# An antibody interface with a NifU family protein

The target was a SUF system NifU family protein from Cyanophyceae, involved in iron-sulfur cluster assembly. Its site combined cysteine-bearing loops with helices presenting hydrophobic and basic side chains.

Target sequence: MNTQNHLRNLQHQTILERAKYPQNRGKTNPIDRYQIGDNPLCGDRIELTIKFSQTKQIIEDIKFQGKGCVLTIASADLMAEILLGKTREEALEITEKFRQMLKGEISLSDNLPKLNIFQGVSQFPIRIKCVLLSWHTLKTALESPN

Starting antibody Fv: VH: EVQLVESGGGLVQPGKSLKLSCEASGFTFSSSVMHWVRQAPGRGLESVAYISSDSSNTKYADAVKGRFTVSRDNAKNLLFLQMNILKSEDTAMYYCARDDSDILYWGQGTMVTVSS VL: DIQMTQSPSSLPASLGDRVTINCQASQDLLILLNWYQQKPGKAPKLLIYYAEFLADGVPSRFSGSGSGRDSSFTISSLESEDIGSYYCQQSNVLPVTFGPGTKLEIK

Predicted structure:
């Protein structure tokens, strides 16, 4: 119990720090993709911009703007960090694994340990939607024509 | 300047209906989650109703389910609470509350008194 | 629904005292816990949000701490203008719910 409470407190502190001091708020230059995501249940709105490599295969930058709860902002900031340098296919794969973890369908492996700060969210369906908003917005952006 | 102004309260007899309004200004109403919260005289705060920013989802306290309906008009920046089959235990100050990133901001309230 | 408790329910205190109010929830709130002050005849006023952040214009003698199920609110040195009722409020799960309140009185 004390070990579980310490881990939970550390995870909560990490979420708060990312929401308070996000490193990836802004817009990319250039903007190769633009996508809006909304969550009317929480009143959240995220705007994503993406910069691709010249071959269009690699995500060179992701930035976000908008308004949301601490979970939404922390998740968007962490997503931008994790998906930097990934291929489009890798980004979609990571997104699906994270969705499955939040819904309790799988456990995340050692290769995505930063995302474990959200493990307590799986108990709260509305908060799952907050955490996934940026990831769903990214998926929509990557699956758009062109 | 953010403002929430409730109106429509008053003295009503049990079994009657009353419709409360809340006029919002100074923020993007159409993207905000809204709540109605009430406080009986000398008592604590109690959630009455919730409505999502696009009206797609609502929730009610058990004590008012089937009798109260929350709605909104995003074009006019109005939140409503239709209160039917009023009971004496519905006597309270009714507050309109803006939910901004999980933080509640309150109007001044409108008093509803249900008494014969 | 998330059940909220608050202690004490009534708190007589002297000017200059350090005052602490505790709040407990039936489920994990993550960090989605706010504190409000209510003066007689007035609407609640935000003091602390996300468990620990001071709202704009709120004096630094007010503070909050906690996460998960347990939170506390402290006034470091009580002033006469601090008379009123204090409520914790959770925003993690709908419907939002409130602690029963703490009435703070100067003795």
């Amino acid at each position: 119990m004390n070990t579980q409470n310490h881990l939970r407190n550390l995870q909560h502190q990490t979420i708060l720090e990312r929401a308070k001091y996000p490193q990836n708020r802004g817009k990319t230059n250039p903007i190769d993709r633009y996508q809006i995501g909304d969550n009317p249940l929480c009143g959240d709105r995220i705007e994503l911009t993406i910069k691709f490599s010249q071959t269009k295969q690699i995500i060179e930058d992701i930035k976000f703007q908008g308004k949301g709860c601490v979970l939404t902002i922390a998740s968007a900031d962490l997503m931008a960090e994790i998906l930097l340098g990934k291929t489009r296919e890798e980004a979609l794969e990571i997104t699906e694994k994270f969705r499955q973890m939040l819904k309790g369908e799988i456990s995340l492996s050692d290769n995505l340990p930063k995302l474990n700060i959200f493990q307590g969210v799986s108990q709260f369906p509305i908060r799952i939607k907050c955490v996934l908003l940026s990831w769903h917005t990214l998926k929509t952006a990557l699956e758009s024509p062109n | 300047e953010v403002q929430l102004v409730e109106s429509g309260g008053g003295l009503v007899q049990p079994g009657k209906s009353l419709k409360l309004s809340c006029e919002a200004s100074g923020f993007t109403f159409s993207s905000s989650v809204m709540h109605w919260v009430r406080q009986a005289p000398g008592r604590g705060l109690e959630s009455v109703a919730y409505i999502s920013s696009d009206s797609s989802n609502t929730k009610y306290a058990d004590a008012v389910k089937g009798r109260f309906t929350v709605s909104r008009d995003n074009a006019k920046n109005l939140l409503f609470l239709q209160m039917n089959i009023l009971k004496s235990e519905d006597t309270a100050m009714y507050y309109c509350a803006r939910d901004d990133s999980d933080i509640l901001y309150w109007g001044q309230g409108t008093m509803v008194t249900v008494s014969s | 629904d998330i059940q909220m408790t608050q202690s004490p329910s009534s708190l007589p205190a002297s000017l200059g005292d350090r005052v602490t109010i505790n709040c407990q929830a039936s489920q994990d709130l993550l960090i989605l816990l706010n504190w409000y002050q209510q003066k007689p005849g007035k609407a609640p006023k935000l003091l602390i949000y996300y468990a620990e952040f001071l709202a704009d214009g709120v004096p630094s003698r007010f503070s909050g701490s906690g996460s998960g199920r347990d939170s506390s609110f402290t006034i470091s040195s009580l002033e006469s203008e601090d008379i009123g009722s204090y409520y914790c409020q959770q925003s993690n799960v709908l419907p939002v719910t409130f602690g029963p309140g703490t009435k703070l009185e100067i003795k």

Numbering is sequential along each chain; binder residues are marked VH or VL, and unmarked residues are the target's. All structures and binding effects, however plausible, were computed rather than measured. Each design was compared with the reference, the best design up to that point.

## The basic residues and their surroundings

The first design changed VH arginine 98 to aspartate and VH aspartate 102 to glycine. The arginine had lain near Lys67, and the aspartate had paired with Arg127. These mutations had essentially no effect on predicted binding. Neither new residue held a steady contact, so relief of charge repulsion may have offset the lost salt bridge.

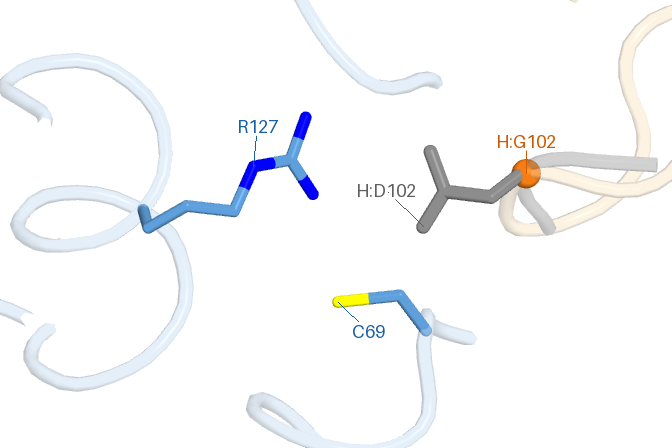
VH aspartate 102 to glycine near Cys69 and Arg127, with the old side chain gray, the new residue orange and the target blue. Each close-up shows one of several predicted models, with close polar atoms joined by dashes; the description keeps to bonds found in a majority of the models.

VL leucine 32 to glutamine and VL phenylalanine 53 to aspartate replaced residues lying against Arg127 and against Leu16 and Lys20, respectively. Predicted affinity for this design fell sharply. It could not be placed reliably on the target, perhaps because hydrophobic packing had been sacrificed.

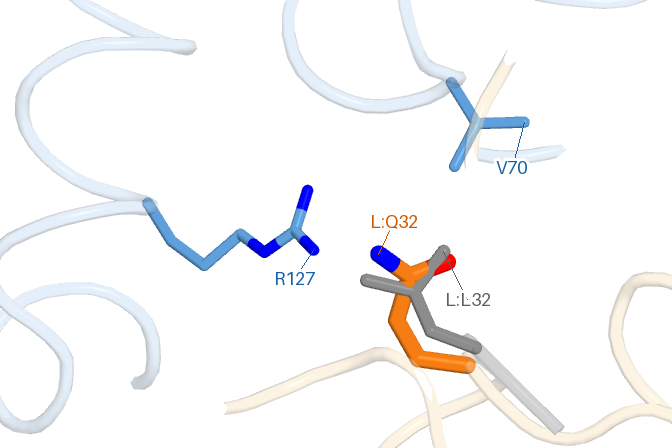
VL leucine 32 to glutamine, overlaid on the reference pose beside Val70 and Arg127.

VL aspartate 28 to asparagine accompanied VL leucine 30 to phenylalanine. Both original residues had touched Phe124, and the aspartate had paired with Arg8. Under these mutations, modelled affinity moved steeply downward. The new ring met His12, Ile15 and Leu71, while the salt bridges to Arg8 and Lys67 disappeared, suggesting that added bulk had shifted the interface.

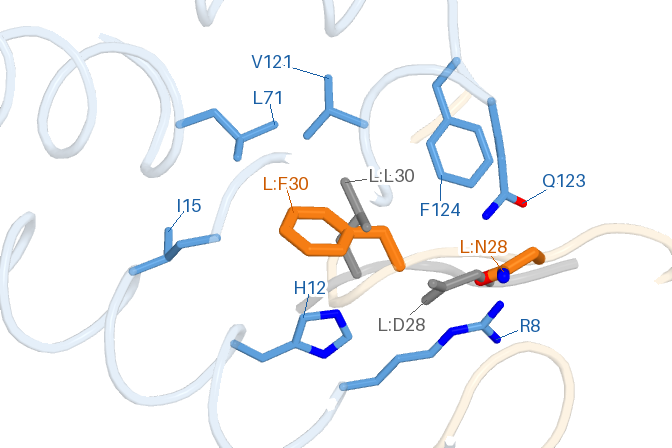
VL leucine 30 to phenylalanine and VL aspartate 28 to asparagine, with Arg8, His12, Ile15, Leu71 and Phe124.

VL aspartate 28 to proline and VL glutamate 52 to proline replaced the partner of Arg8 and a neighbour of Leu16. For this pair, predicted binding went up, and the design became the reference. Both prolines only grazed the target, but VL Leu30 gained Leu71, Val121 and Arg127, while VL Ile31 left His12 and Leu16. Proline restricts the backbone and may have favored this repacking.

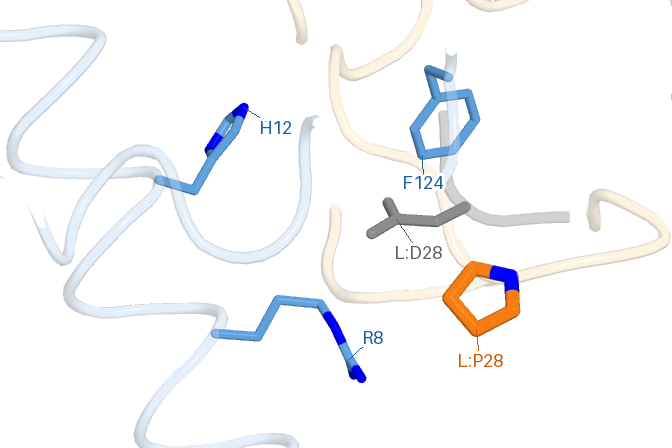
VL aspartate 28 to proline, with Arg8, His12 and Phe124.

## The cysteine loops and adjoining helices

VH aspartate 54 to asparagine and VL tyrosine 50 to phenylalanine altered the contacts with Pro40 and Val70, respectively. The pair greatly weakened predicted binding. The phenylalanine kept Val70 and added Leu16, but the asparagine scarcely reached Pro40, and VH Ser53 lost its backbone hydrogen bond there. A loosened hold on this loop, or loss of the tyrosine hydroxyl, may have been responsible.

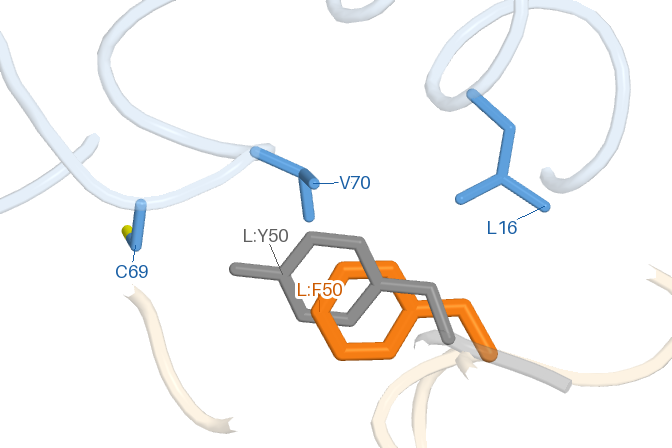
VL tyrosine 50 to phenylalanine, with Leu16, Cys69 and Val70.

VH valine 33 to isoleucine and VL leucine 32 to isoleucine changed residues resting on Cys42 and His12, respectively. Computed affinity for this design went down. VH Ile33 retained Cys42, but VL Ile32 only brushed His12, and hydrogen bonds to the backbones of Pro40 and Leu41 were lost. Side-chain shape apparently mattered even when hydrophobicity was conserved.

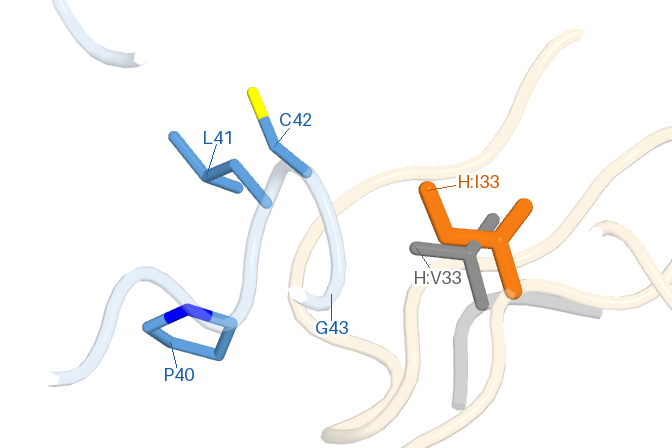
VH valine 33 to isoleucine, with Pro40, Leu41, Cys42 and Gly43.

VH serine 101 to leucine was combined with VL isoleucine 31 to asparagine. The serine had hydrogen-bonded to the Gly68 backbone, and the isoleucine had touched Leu71 and Arg127. With these mutations, expected affinity dropped markedly, and no dependable bound arrangement emerged. Removing the hydroxyl or making a packing residue polar could each have contributed.

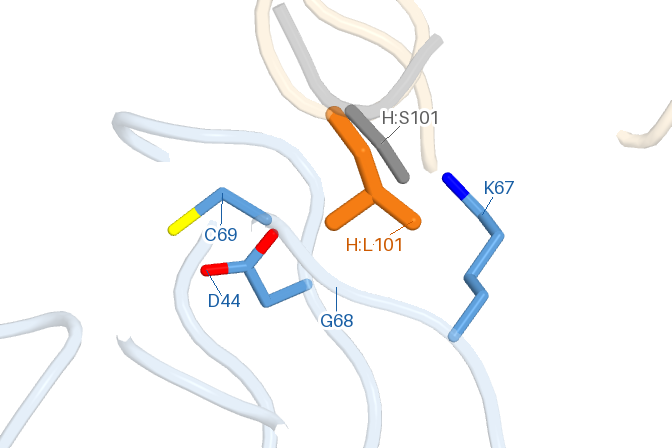
VH serine 101 to leucine, overlaid on the reference pose beside Asp44, Lys67, Gly68 and Cys69.

VH aspartate 54 to phenylalanine and VL tyrosine 50 to methionine again changed the neighbours of Pro40 and Val70. Here, predicted binding went down substantially. The methionine reached Leu16 and Val70, but the phenylalanine found no lasting partner, and VL Leu30 lost Arg127. As before, the cost may have arisen at Pro40 or from replacing the tyrosine.

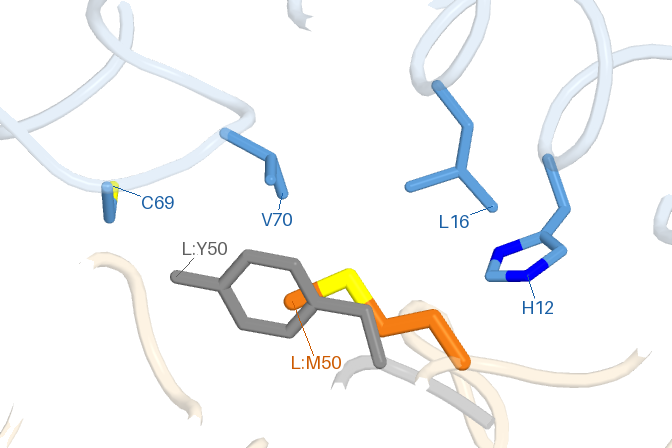
VL tyrosine 50 to methionine, with His12, Leu16, Cys69 and Val70.

## Around Lys67, Phe124 and Leu41

VH serine 31 to alanine and VL leucine 29 to phenylalanine replaced residues that had skimmed Gly43 and Lys67, and Arg8, respectively. The mutations left predicted binding about the same. The alanine still skimmed Gly43 and the phenylalanine made no persistent contact, so both positions were probably peripheral, although nearby VL packing rearranged.

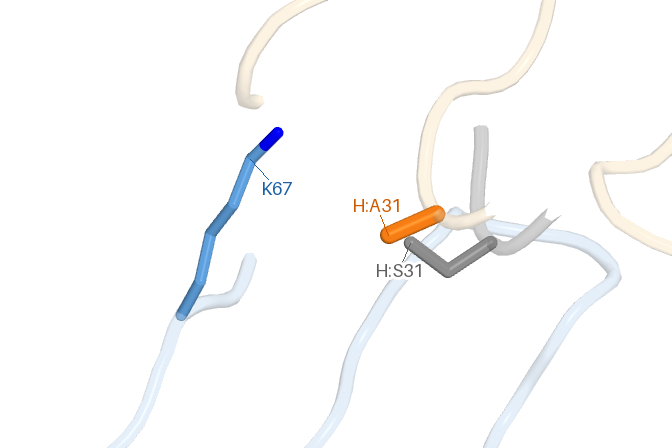
VH serine 31 to alanine, with Lys67.

VH aspartate 100 to glutamate and VL asparagine 92 to leucine involved a salt bridge to Lys67 and a contact with Phe124. Modelled affinity for this design stayed roughly level. Both interactions survived, which may explain the tolerance, and the leucine's additional packing and backbone hydrogen bond with Arg127 brought no evident net benefit.

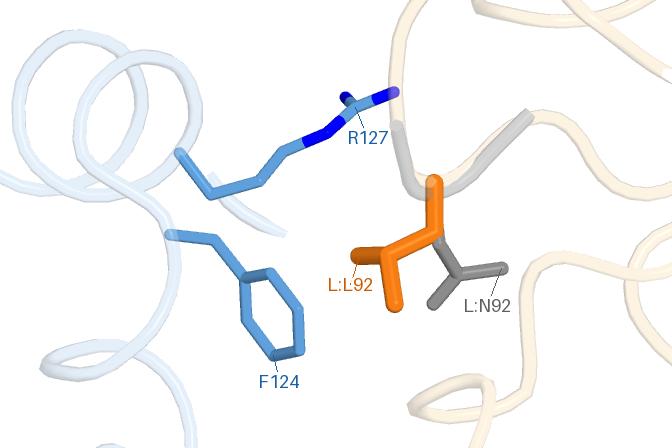
VL asparagine 92 to leucine, with Phe124 and Arg127.

VH serine 32 to tyrosine came with VH asparagine 57 to aspartate. The serine had lacked a stable contact, whereas the asparagine had rested on Leu41. Under these mutations, predicted affinity moved upward, and the design became the reference. The tyrosine lay against Lys67, the aspartate kept Leu41, and VL Tyr50 gained Leu16. An aromatic ring along the lysine's aliphatic stem plausibly helped, although neither mutation was examined alone.

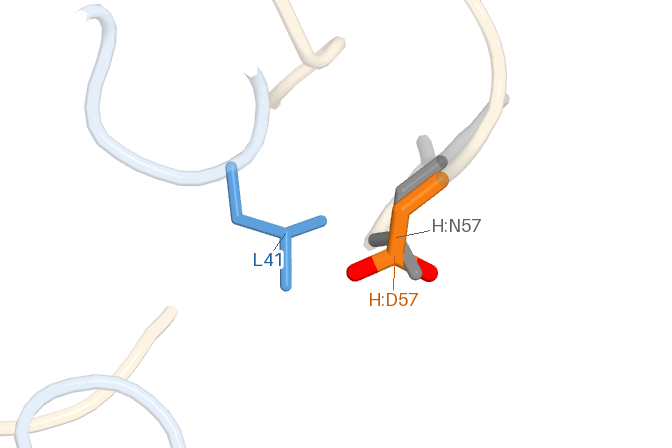
VH asparagine 57 to aspartate, with Leu41.

## The helical face around Leu16

VL isoleucine 31 to leucine and VL phenylalanine 53 to aspartate changed the residues covering Leu71 and Arg127, and Leu16 and Lys20, respectively. For this combination, computed binding essentially stayed put. The leucine moved to His12, Ile15 and Leu16, and the aspartate formed a salt bridge with Lys20 that may have compensated for the ring. This tolerance pointed to VL Gln32 as the likelier cause of the earlier loss involving VL Asp53.

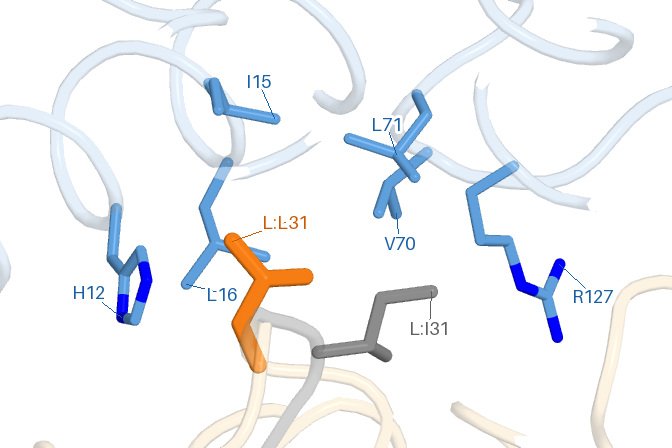
VL isoleucine 31 to leucine, with His12, Ile15, Leu16, Leu71 and Arg127.

VL proline 28 to aspartate and VL phenylalanine 53 to tryptophan replaced a residue grazing Arg8 and Phe124 and the ring over Leu16 and Lys20. They had no appreciable effect on predicted binding. The aspartate touched Phe124 without recovering its salt bridge, and the tryptophan kept both contacts, suggesting room for a larger ring.

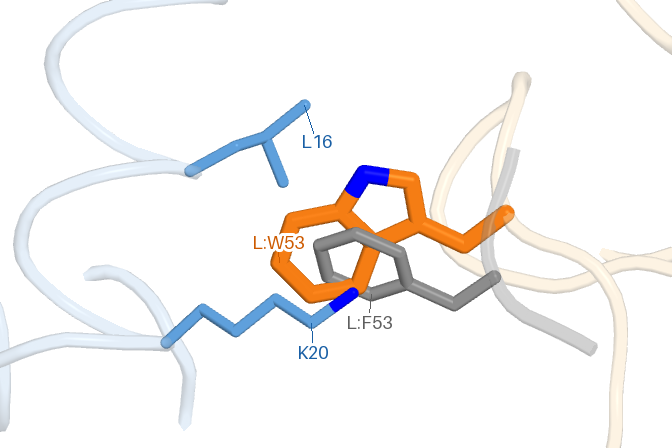
VL phenylalanine 53 to tryptophan, with Leu16 and Lys20.

VH serine 52 to aspartate and VL isoleucine 31 to tryptophan altered packing against Leu41 and against Leu71 and Arg127, respectively. Predicted affinity for this design fell steeply, and its position on the target was uncertain. A charge beside Leu41 or an oversized ring against the helices may have prevented a close fit.

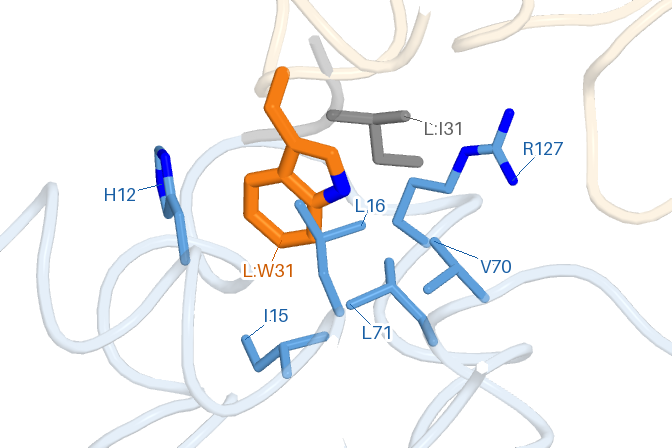
VL isoleucine 31 to tryptophan, overlaid on the reference pose beside His12, Leu16, Leu71 and Arg127.

## The interface as a whole

The best design carried VL aspartate 28 to proline, VL glutamate 52 to proline, VH serine 32 to tyrosine and VH asparagine 57 to aspartate. It was predicted to bind far better than the starting Fv, through a confidently modelled interface.

Final sequence: VH: EVQLVESGGGLVQPGKSLKLSCEASGFTFSSYVMHWVRQAPGRGLESVAYISSDSSDTKYADAVKGRFTVSRDNAKNLLFLQMNILKSEDTAMYYCARDDSDILYWGQGTMVTVSS VL: DIQMTQSPSSLPASLGDRVTINCQASQPLLILLNWYQQKPGKAPKLLIYYAPFLADGVPSRFSGSGSGRDSSFTISSLESEDIGSYYCQQSNVLPVTFGPGTKLEIK

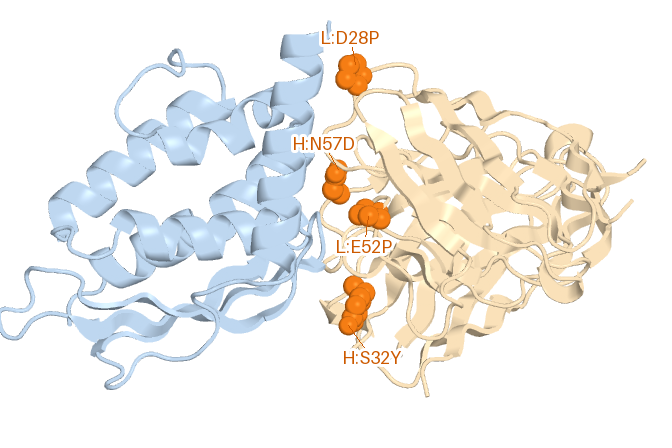
The final complex, with the target pale blue, the binder pale orange and the mutated side chains as orange spheres.

The predictions favored a binder that held both loops and helices. On the loops, this meant compact residues at VH 33, 52 and 101, hydrogen bonds from VH Tyr50, VH Ser53 and VH Ser101 to the target backbone, VH Asp54 against Pro40, and VH Tyr32 together with VH Asp57. On the helices, it meant aliphatic residues at VL 30 to 32 and tyrosine at VL 50, supported by the paired prolines. VL 53 accepted aromatic or acidic side chains, and individual salt bridges appeared negotiable. The changes to avoid, each inferred from paired mutations, were large rings at VL 30 or 31, polar residues at VL 31 or 32, bulk at VH 101, charge at VH 52, and anything that loosened the hold on Pro40 and Leu41.